Researcher: An arginine stands beside a largely hydrophobic stretch of helices on our target, an Apea-like HEPN domain-containing protein from Burkholderiaceae.

The target sequence is: MTQEPETLVPDYDDPKEVWAYFGLAFYRANVLERGLVNLAVGLLSKNVEGVTGDDVHSLYETHDSKTFGQVIAIAKRMFVFDDQTANELQRALDDRNHLAHRFFESHDLDLLTKSGKKKMLDELVEIVVRLKAIDRKMDPIWMAAWSHLGVTPEWIEKQAKLYVRSATDTSS

The starting 79-residue minibinder is: QKKVNFKTMDEEEFREEVKEILKIGGAYRGLTEEELEEIFEKIDIEKAFKKVKGIPNPIKALLFIAEMVLDEIDKVKEQ

Predicted complex (target, then binder):
Amino acid sequence: MTQEPETLVPDYDDPKEVWAYFGLAFYRANVLERGLVNLAVGLLSKNVEGVTGDDVHSLYETHDSKTFGQVIAIAKRMFVFDDQTANELQRALDDRNHLAHRFFESHDLDLLTKSGKKKMLDELVEIVVRLKAIDRKMDPIWMAAWSHLGVTPEWIEKQAKLYVRSATDTSS
Amino acid sequence: QKKVNFKTMDEEEFREEVKEILKIGGAYRGLTEEELEEIFEKIDIEKAFKKVKGIPNPIKALLFIAEMVLDEIDKVKEQ
């Protein structure tokens, strides 16, 4: 059983490490953001016929940033859990925007030096740690919301087992 | 549980959906049933229904309802 890396200590001597940690941080930030969108749409539509996953995907594909921003804003207003969680969530959303729009600009010259790359990596580690912490706090909220929509941990585990069996059962 | 279709719903079904969204939004703000009723009475259901019927995308229709409800809730908090 390979464990996820429990210690986030970058290899400061590997020139590719900045890109790997940026990819990890940006991926996790986008997963969080999509989770909020899916949660908001799911709850708003729970009594509404005809809202599908394709409708949610159209928000991403049409680049309708105004509608997407409205979903995020409404999700925050709907899912106020407690002040600490709301603040941590907002910080994580700000991290996502920083990664998307300002991270490399803010480190413009840092890519040229070993100490600059260390500064970038230390910042990315902090971001990943924050994203993992808020992911853990949001996990029961995701589960509760998806449960109302019929997607339970048991259902997810069953689908995963069926997929693995199907993928490995290549001889017949 | 009774589901609503935005393309075929009548105004009464729409009214009930607005009430449900208001209950969800109000619960997180600690509003009482009396406060929720007062807020609901300020919403022009007929006008909102006509606007929603003109929105073909159901997600955008839901966002319209949610924003309208949350805006009315926010007005009470400012008082």

Modeller: Every structure and outcome here is computed, so real binding may differ. That arginine is the target's Arg77, and the binder's fourth helix runs alongside it. Each step is compared with the template, the best design so far.

Researcher: Does L63I, in that helix, make a better binder?

Modeller: No, they're predicted to be on par, so the template stays. Ile63 keeps the leucine's contacts with target Val71 and Ile74 and adds Gln70. Either hydrophobic shape seems to fit.

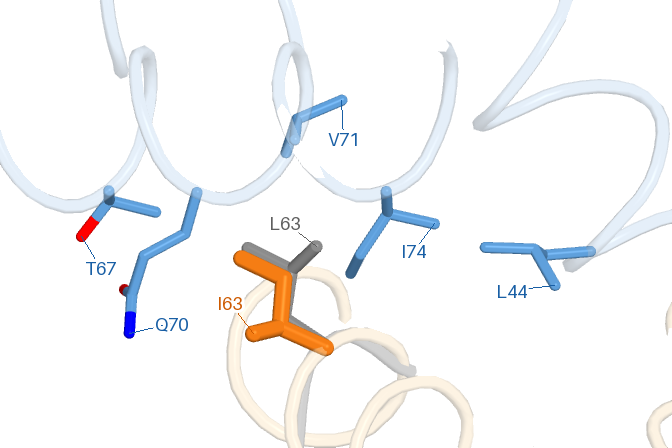
L63I near target Gln70, Val71 and Ile74, with the old side chain gray, the new one orange and target residues blue. Only one of the repeated predictions is pictured each time, with dashes for its possible hydrogen bonds; the description keeps to bonds found in a majority of the models.

Researcher: What does L63P do to target engagement?

Modeller: It probably weakens it greatly, and no reliable complex emerges. Proline likely disrupts the helix and covers less of target Val71 and Ile74.

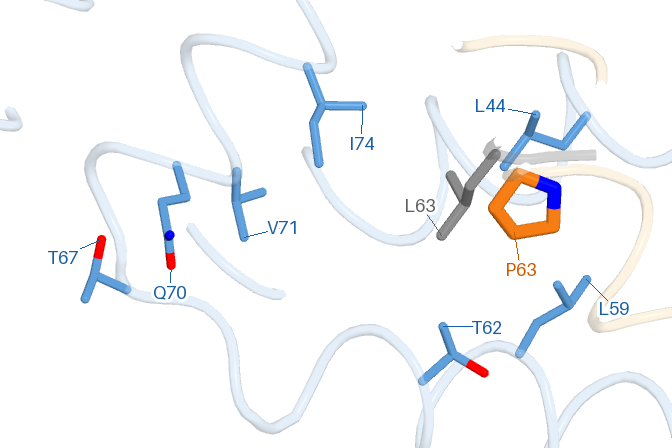
L63P near target Val71 and Ile74.

Researcher: Should I59L, earlier in that helix, keep, gain or lose binding?

Modeller: It's likely to lose binding. The residue trades target Val41 for Val51 while still touching Asp55, Val56 and the target's own Leu59. Binder Asn57 and Leu62 gain contacts, so the loss has no obvious explanation.

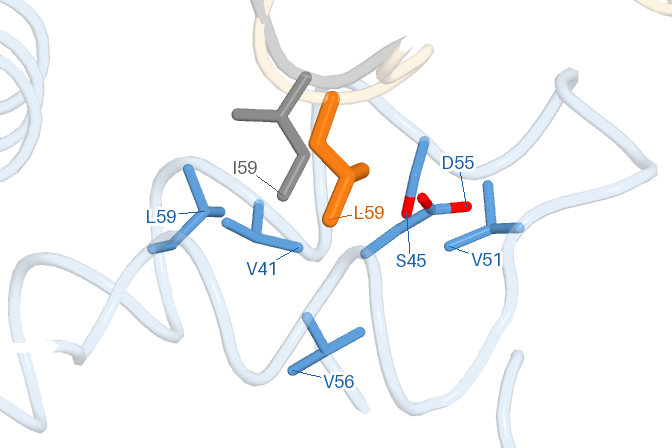
I59L among target Val41, Val51, Asp55, Val56 and Leu59.

Researcher: Would R29L, in the first helix, hurt binding?

Modeller: Yes, it's predicted to hurt badly, leaving no dependable placement. Binder Arg29 sits near target Arg77, so removing a like charge might seem helpful. The contacts don't explain this result.

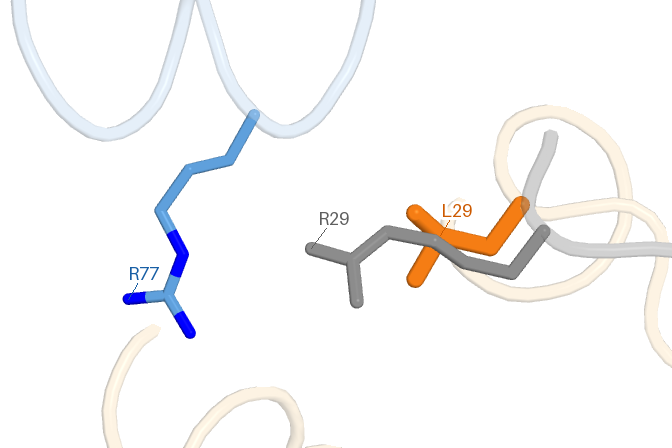
R29L laid onto the earlier design's pose, near target Arg77.

Researcher: Would ordering L62W give me a better binder?

Modeller: No, a much worse one is expected, with no convincing complex. Binder Leu62 nestles against target Leu44 and Ser45, where tryptophan is probably too bulky.

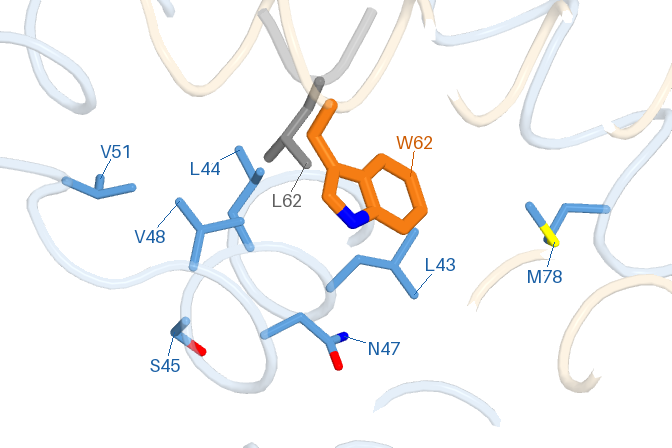
L62W near target Leu44 and Ser45.

Researcher: Does R29Y bind less well than the template?

Modeller: Yes, far less well in the prediction, and its position is uncertain. Like leucine, tyrosine removes the charge near target Arg77. Perhaps arginine's flexible, polar reach outweighs the repulsion.

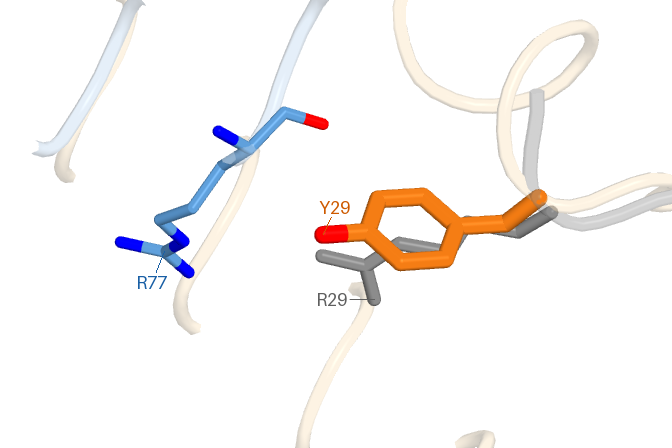
R29Y laid onto the earlier design's pose, near target Arg77.

Researcher: Is L62Q the better binder?

Modeller: No, it's modelled as far poorer, with no settled arrangement. Glutamine would put a polar amide against target Leu44. Taken with tryptophan, this suggests the spot needs both moderate size and hydrophobicity.

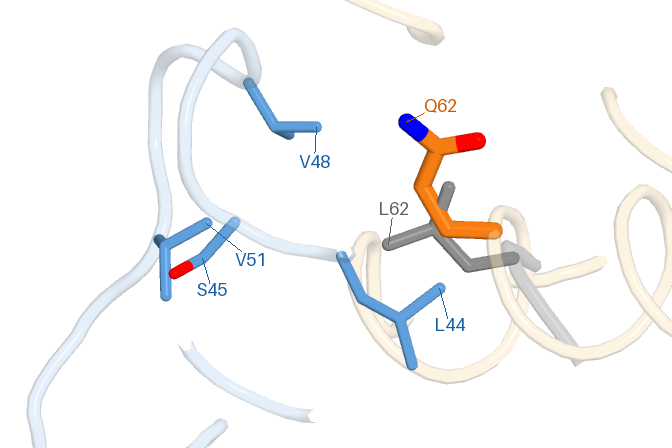
L62Q near target Leu44 and Ser45.

Researcher: What follows from L70A, further along the fourth helix?

Modeller: Probably weaker engagement. Binder Leu70 rests on target Ile74 and Arg77, with a backbone hydrogen bond to the latter. Alanine only touches Arg77, apparently too short to cover Ile74. Binder Tyr28 picks up target Leu43, but we keep the template.

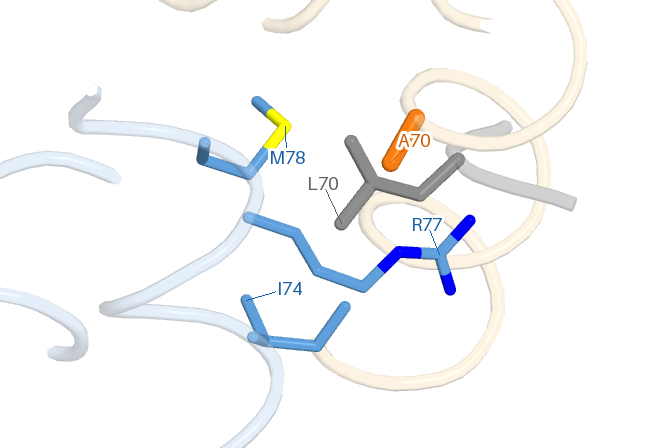
L70A near target Ile74 and Arg77.

Researcher: Does K60T keep, gain or lose binding?

Modeller: It's likely to keep it, and the template stands. Binder Lys60 forms a salt bridge with target Asp64 and touches Thr67, whereas threonine makes no lasting contact. Binder Gln1 and Arg29 gain contacts with target Asn47 and Val80, respectively. The bridge looks dispensable.

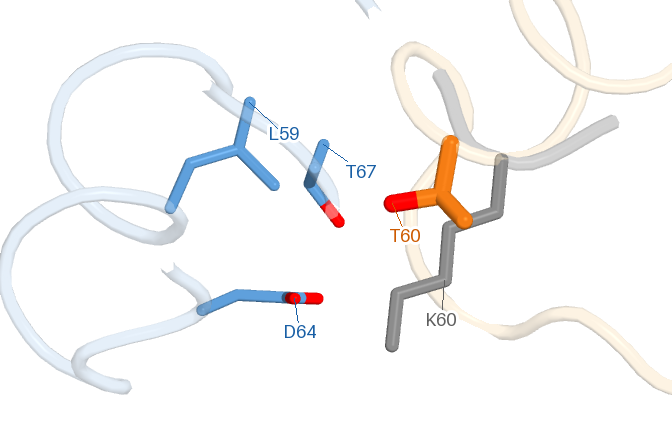
K60T near target Asp64 and Thr67.

Researcher: Would K3S with L63D hurt?

Modeller: Yes, severely, by the prediction, and no trustworthy complex forms. In the binder's opening loop, Lys3 hydrogen-bonds to the backbone of target Lys46 and touches Asn47. Burying Asp63's charge against target Val71 and Ile74 is plausibly costly, but neither change is isolated.

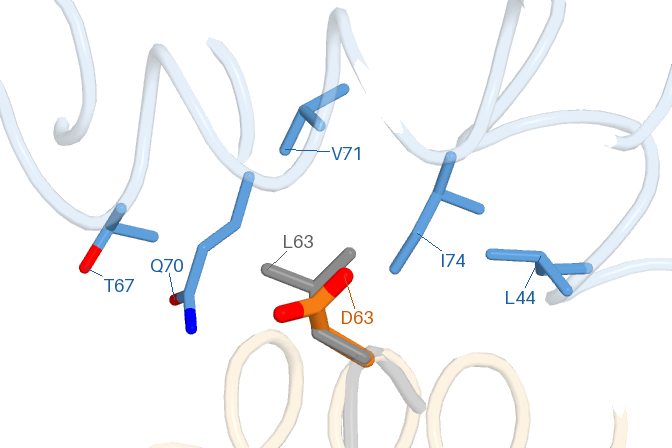
L63D laid onto the earlier design's pose, near target Val71 and Ile74.

Researcher: Would ordering K60E give me a better binder?

Modeller: Yes, a better one is expected, and it becomes the template. Glu60 gives up the bridge to target Asp64 and hydrogen-bonds to Thr67. Elsewhere, binder Tyr28 gains target Phe81 and Ile141. Since threonine also drops the bridge without benefit, the new bond or a shift in seating may be responsible.

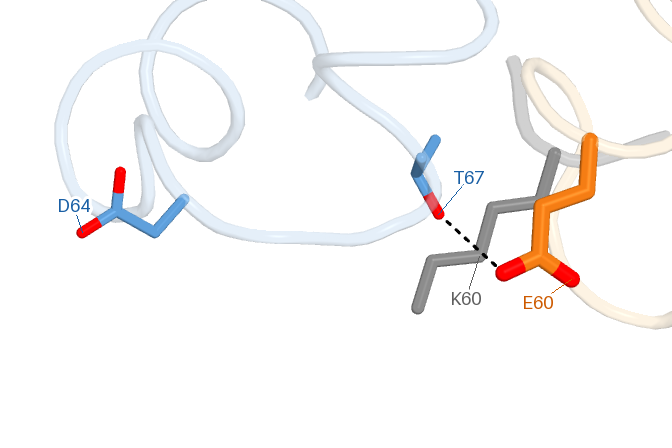
K60E near target Asp64 and Thr67.

Researcher: Does E67L, in the same helix, bind less well?

Modeller: Yes, it's computed to bind far less well, with no clear docking position. Binder Glu67 lies against target Ile74, which ought to suit leucine too, so that contact doesn't account for the loss.

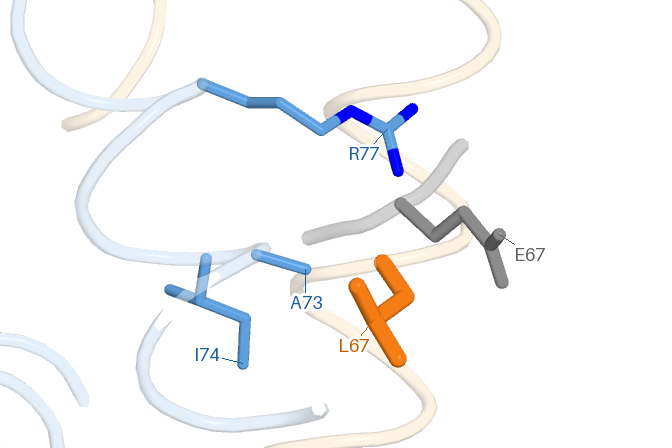
E67L near target Ile74 and Arg77.

Researcher: Is Y28F, in the first helix, the better binder?

Modeller: Yes, it's predicted to be better, and we carry it forward. Binder Tyr28 touches target Phe79, Phe81, Ile141 and Ala144, and hydrogen-bonds to the backbone of Ile141 and Ala145. Phenylalanine gives up those bonds and lies against Leu43, Phe79, Phe81, Ala144, Ala145 and His148. This mostly nonpolar pocket seems to prefer a plain ring, even though binder Ile59 slips off target Leu59.

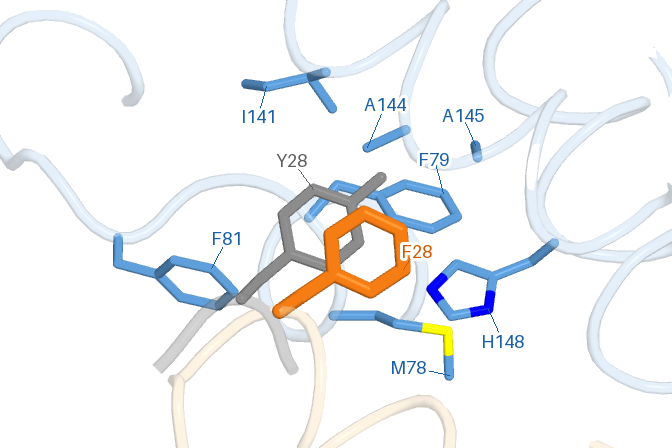
Y28F among target Phe79, Phe81, Ile141, Ala144, Ala145 and His148.

Researcher: What do I59L and D74E together do to engagement?

Modeller: They probably strengthen it, and both enter the template. Binder residue 59 moves from target Asp55 to Leu59, a better hydrophobic match, while the longer Glu74 preserves the salt bridge to target Arg77. Binder Phe28 gains target Ile141, and Pro58 shifts from target Val51 to Gly50. Binder Ile21 loses target Leu44, and Glu60 loses its bond to Thr67. I59L alone fares worse on the starting template, so the credit can't be assigned to either change.

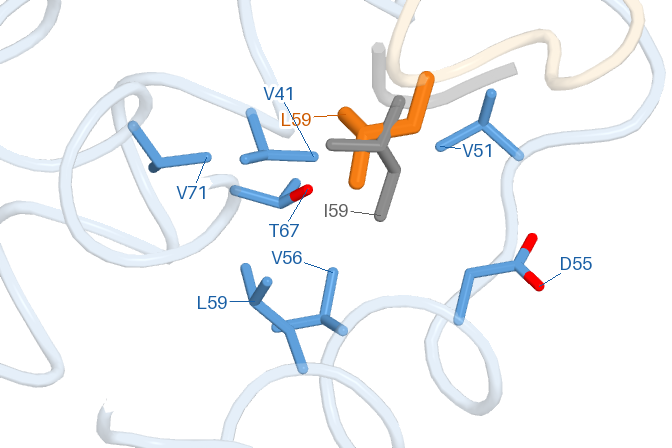
I59L near target Asp55 and Leu59.

Researcher: Should R29N with T32S keep, gain or lose binding?

Modeller: It's likely to lose a great deal. In this template, binder Arg29 hydrogen-bonds to the backbone of target Arg77 and leans on Phe81. The shorter asparagine only grazes Arg77 and Val80. Binder loop residue 32 has no persistent contact either way, while Ile21 and Pro58 regain target Leu44 and Val51. Lost reach at 29 is a plausible cause, though T32S could contribute.

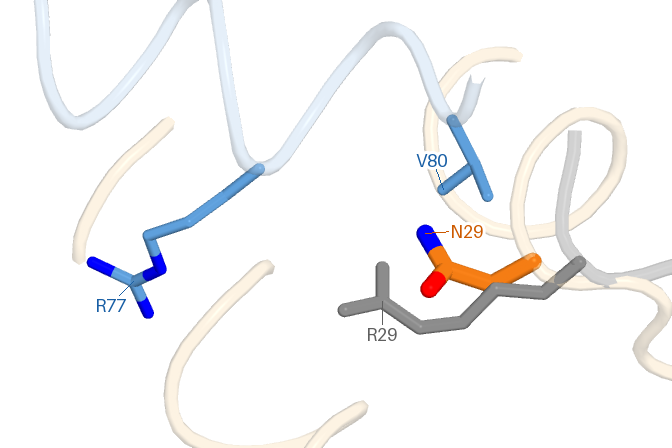
R29N near target Arg77 and Val80, with the old binder laid onto the new pose.

Researcher: Would V4I with R29N hurt?

Modeller: Yes, it's predicted to hurt greatly, leaving no credible placement. Binder Val4 pairs its backbone with target Asn47 and Glu49, which isoleucine could also do in principle. Suspicion falls on losing Arg29's reach again, but the changes aren't separated.

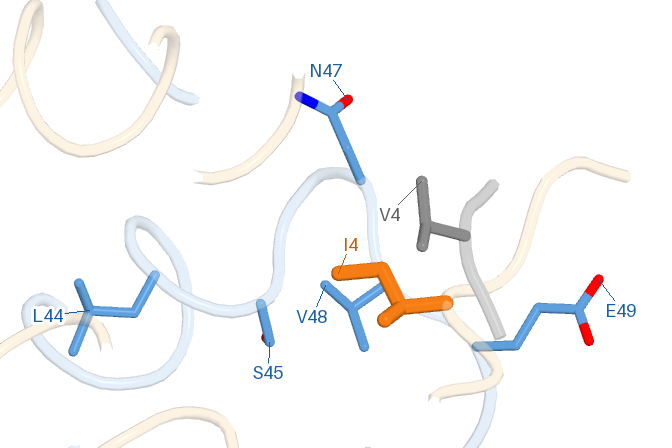
V4I laid onto the earlier design's pose, near target Asn47 and Glu49.

Researcher: Which design is best overall?

Modeller: The one carrying Y28F, I59L, K60E and D74E. It's predicted to bind far better than the start, with a confidently modelled interface.

Its sequence is: QKKVNFKTMDEEEFREEVKEILKIGGAFRGLTEEELEEIFEKIDIEKAFKKVKGIPNPLEALLFIAEMVLDEIEKVKEQ

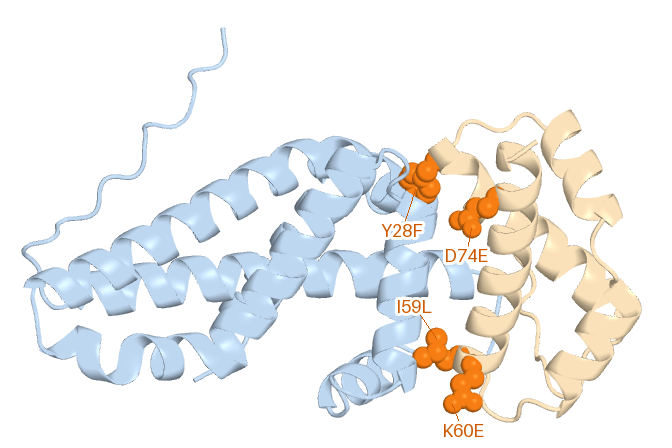
The final complex, with the target pale blue, the binder pale orange and side chains that differ from the start as orange spheres.

Researcher: What does this target want from a binder?

Modeller: The predictions favor medium-sized hydrophobic side chains along the binder's fourth helix: leucine at 62 against target Leu44, leucine or isoleucine at 63 against Val71 and Ile74, and leucine at 70 over Ile74. In the first helix, they favor phenylalanine at 28, in the pocket by target Phe79 and Phe81, and arginine at 29.

They also favor glutamate at binder positions 60 and 67, and Leu59 together with Glu74. The best model keeps binder Asp71 and Glu74 bridged to target Arg77, and Val4's backbone paired with the target loop at Asn47 and Glu49.

They argue against bulk or polarity at binder position 62, proline and probably charge at 63, and shortening 70. They also warn against replacing Arg29 or Glu67 with hydrophobic residues, however inviting the neighbouring surface looks.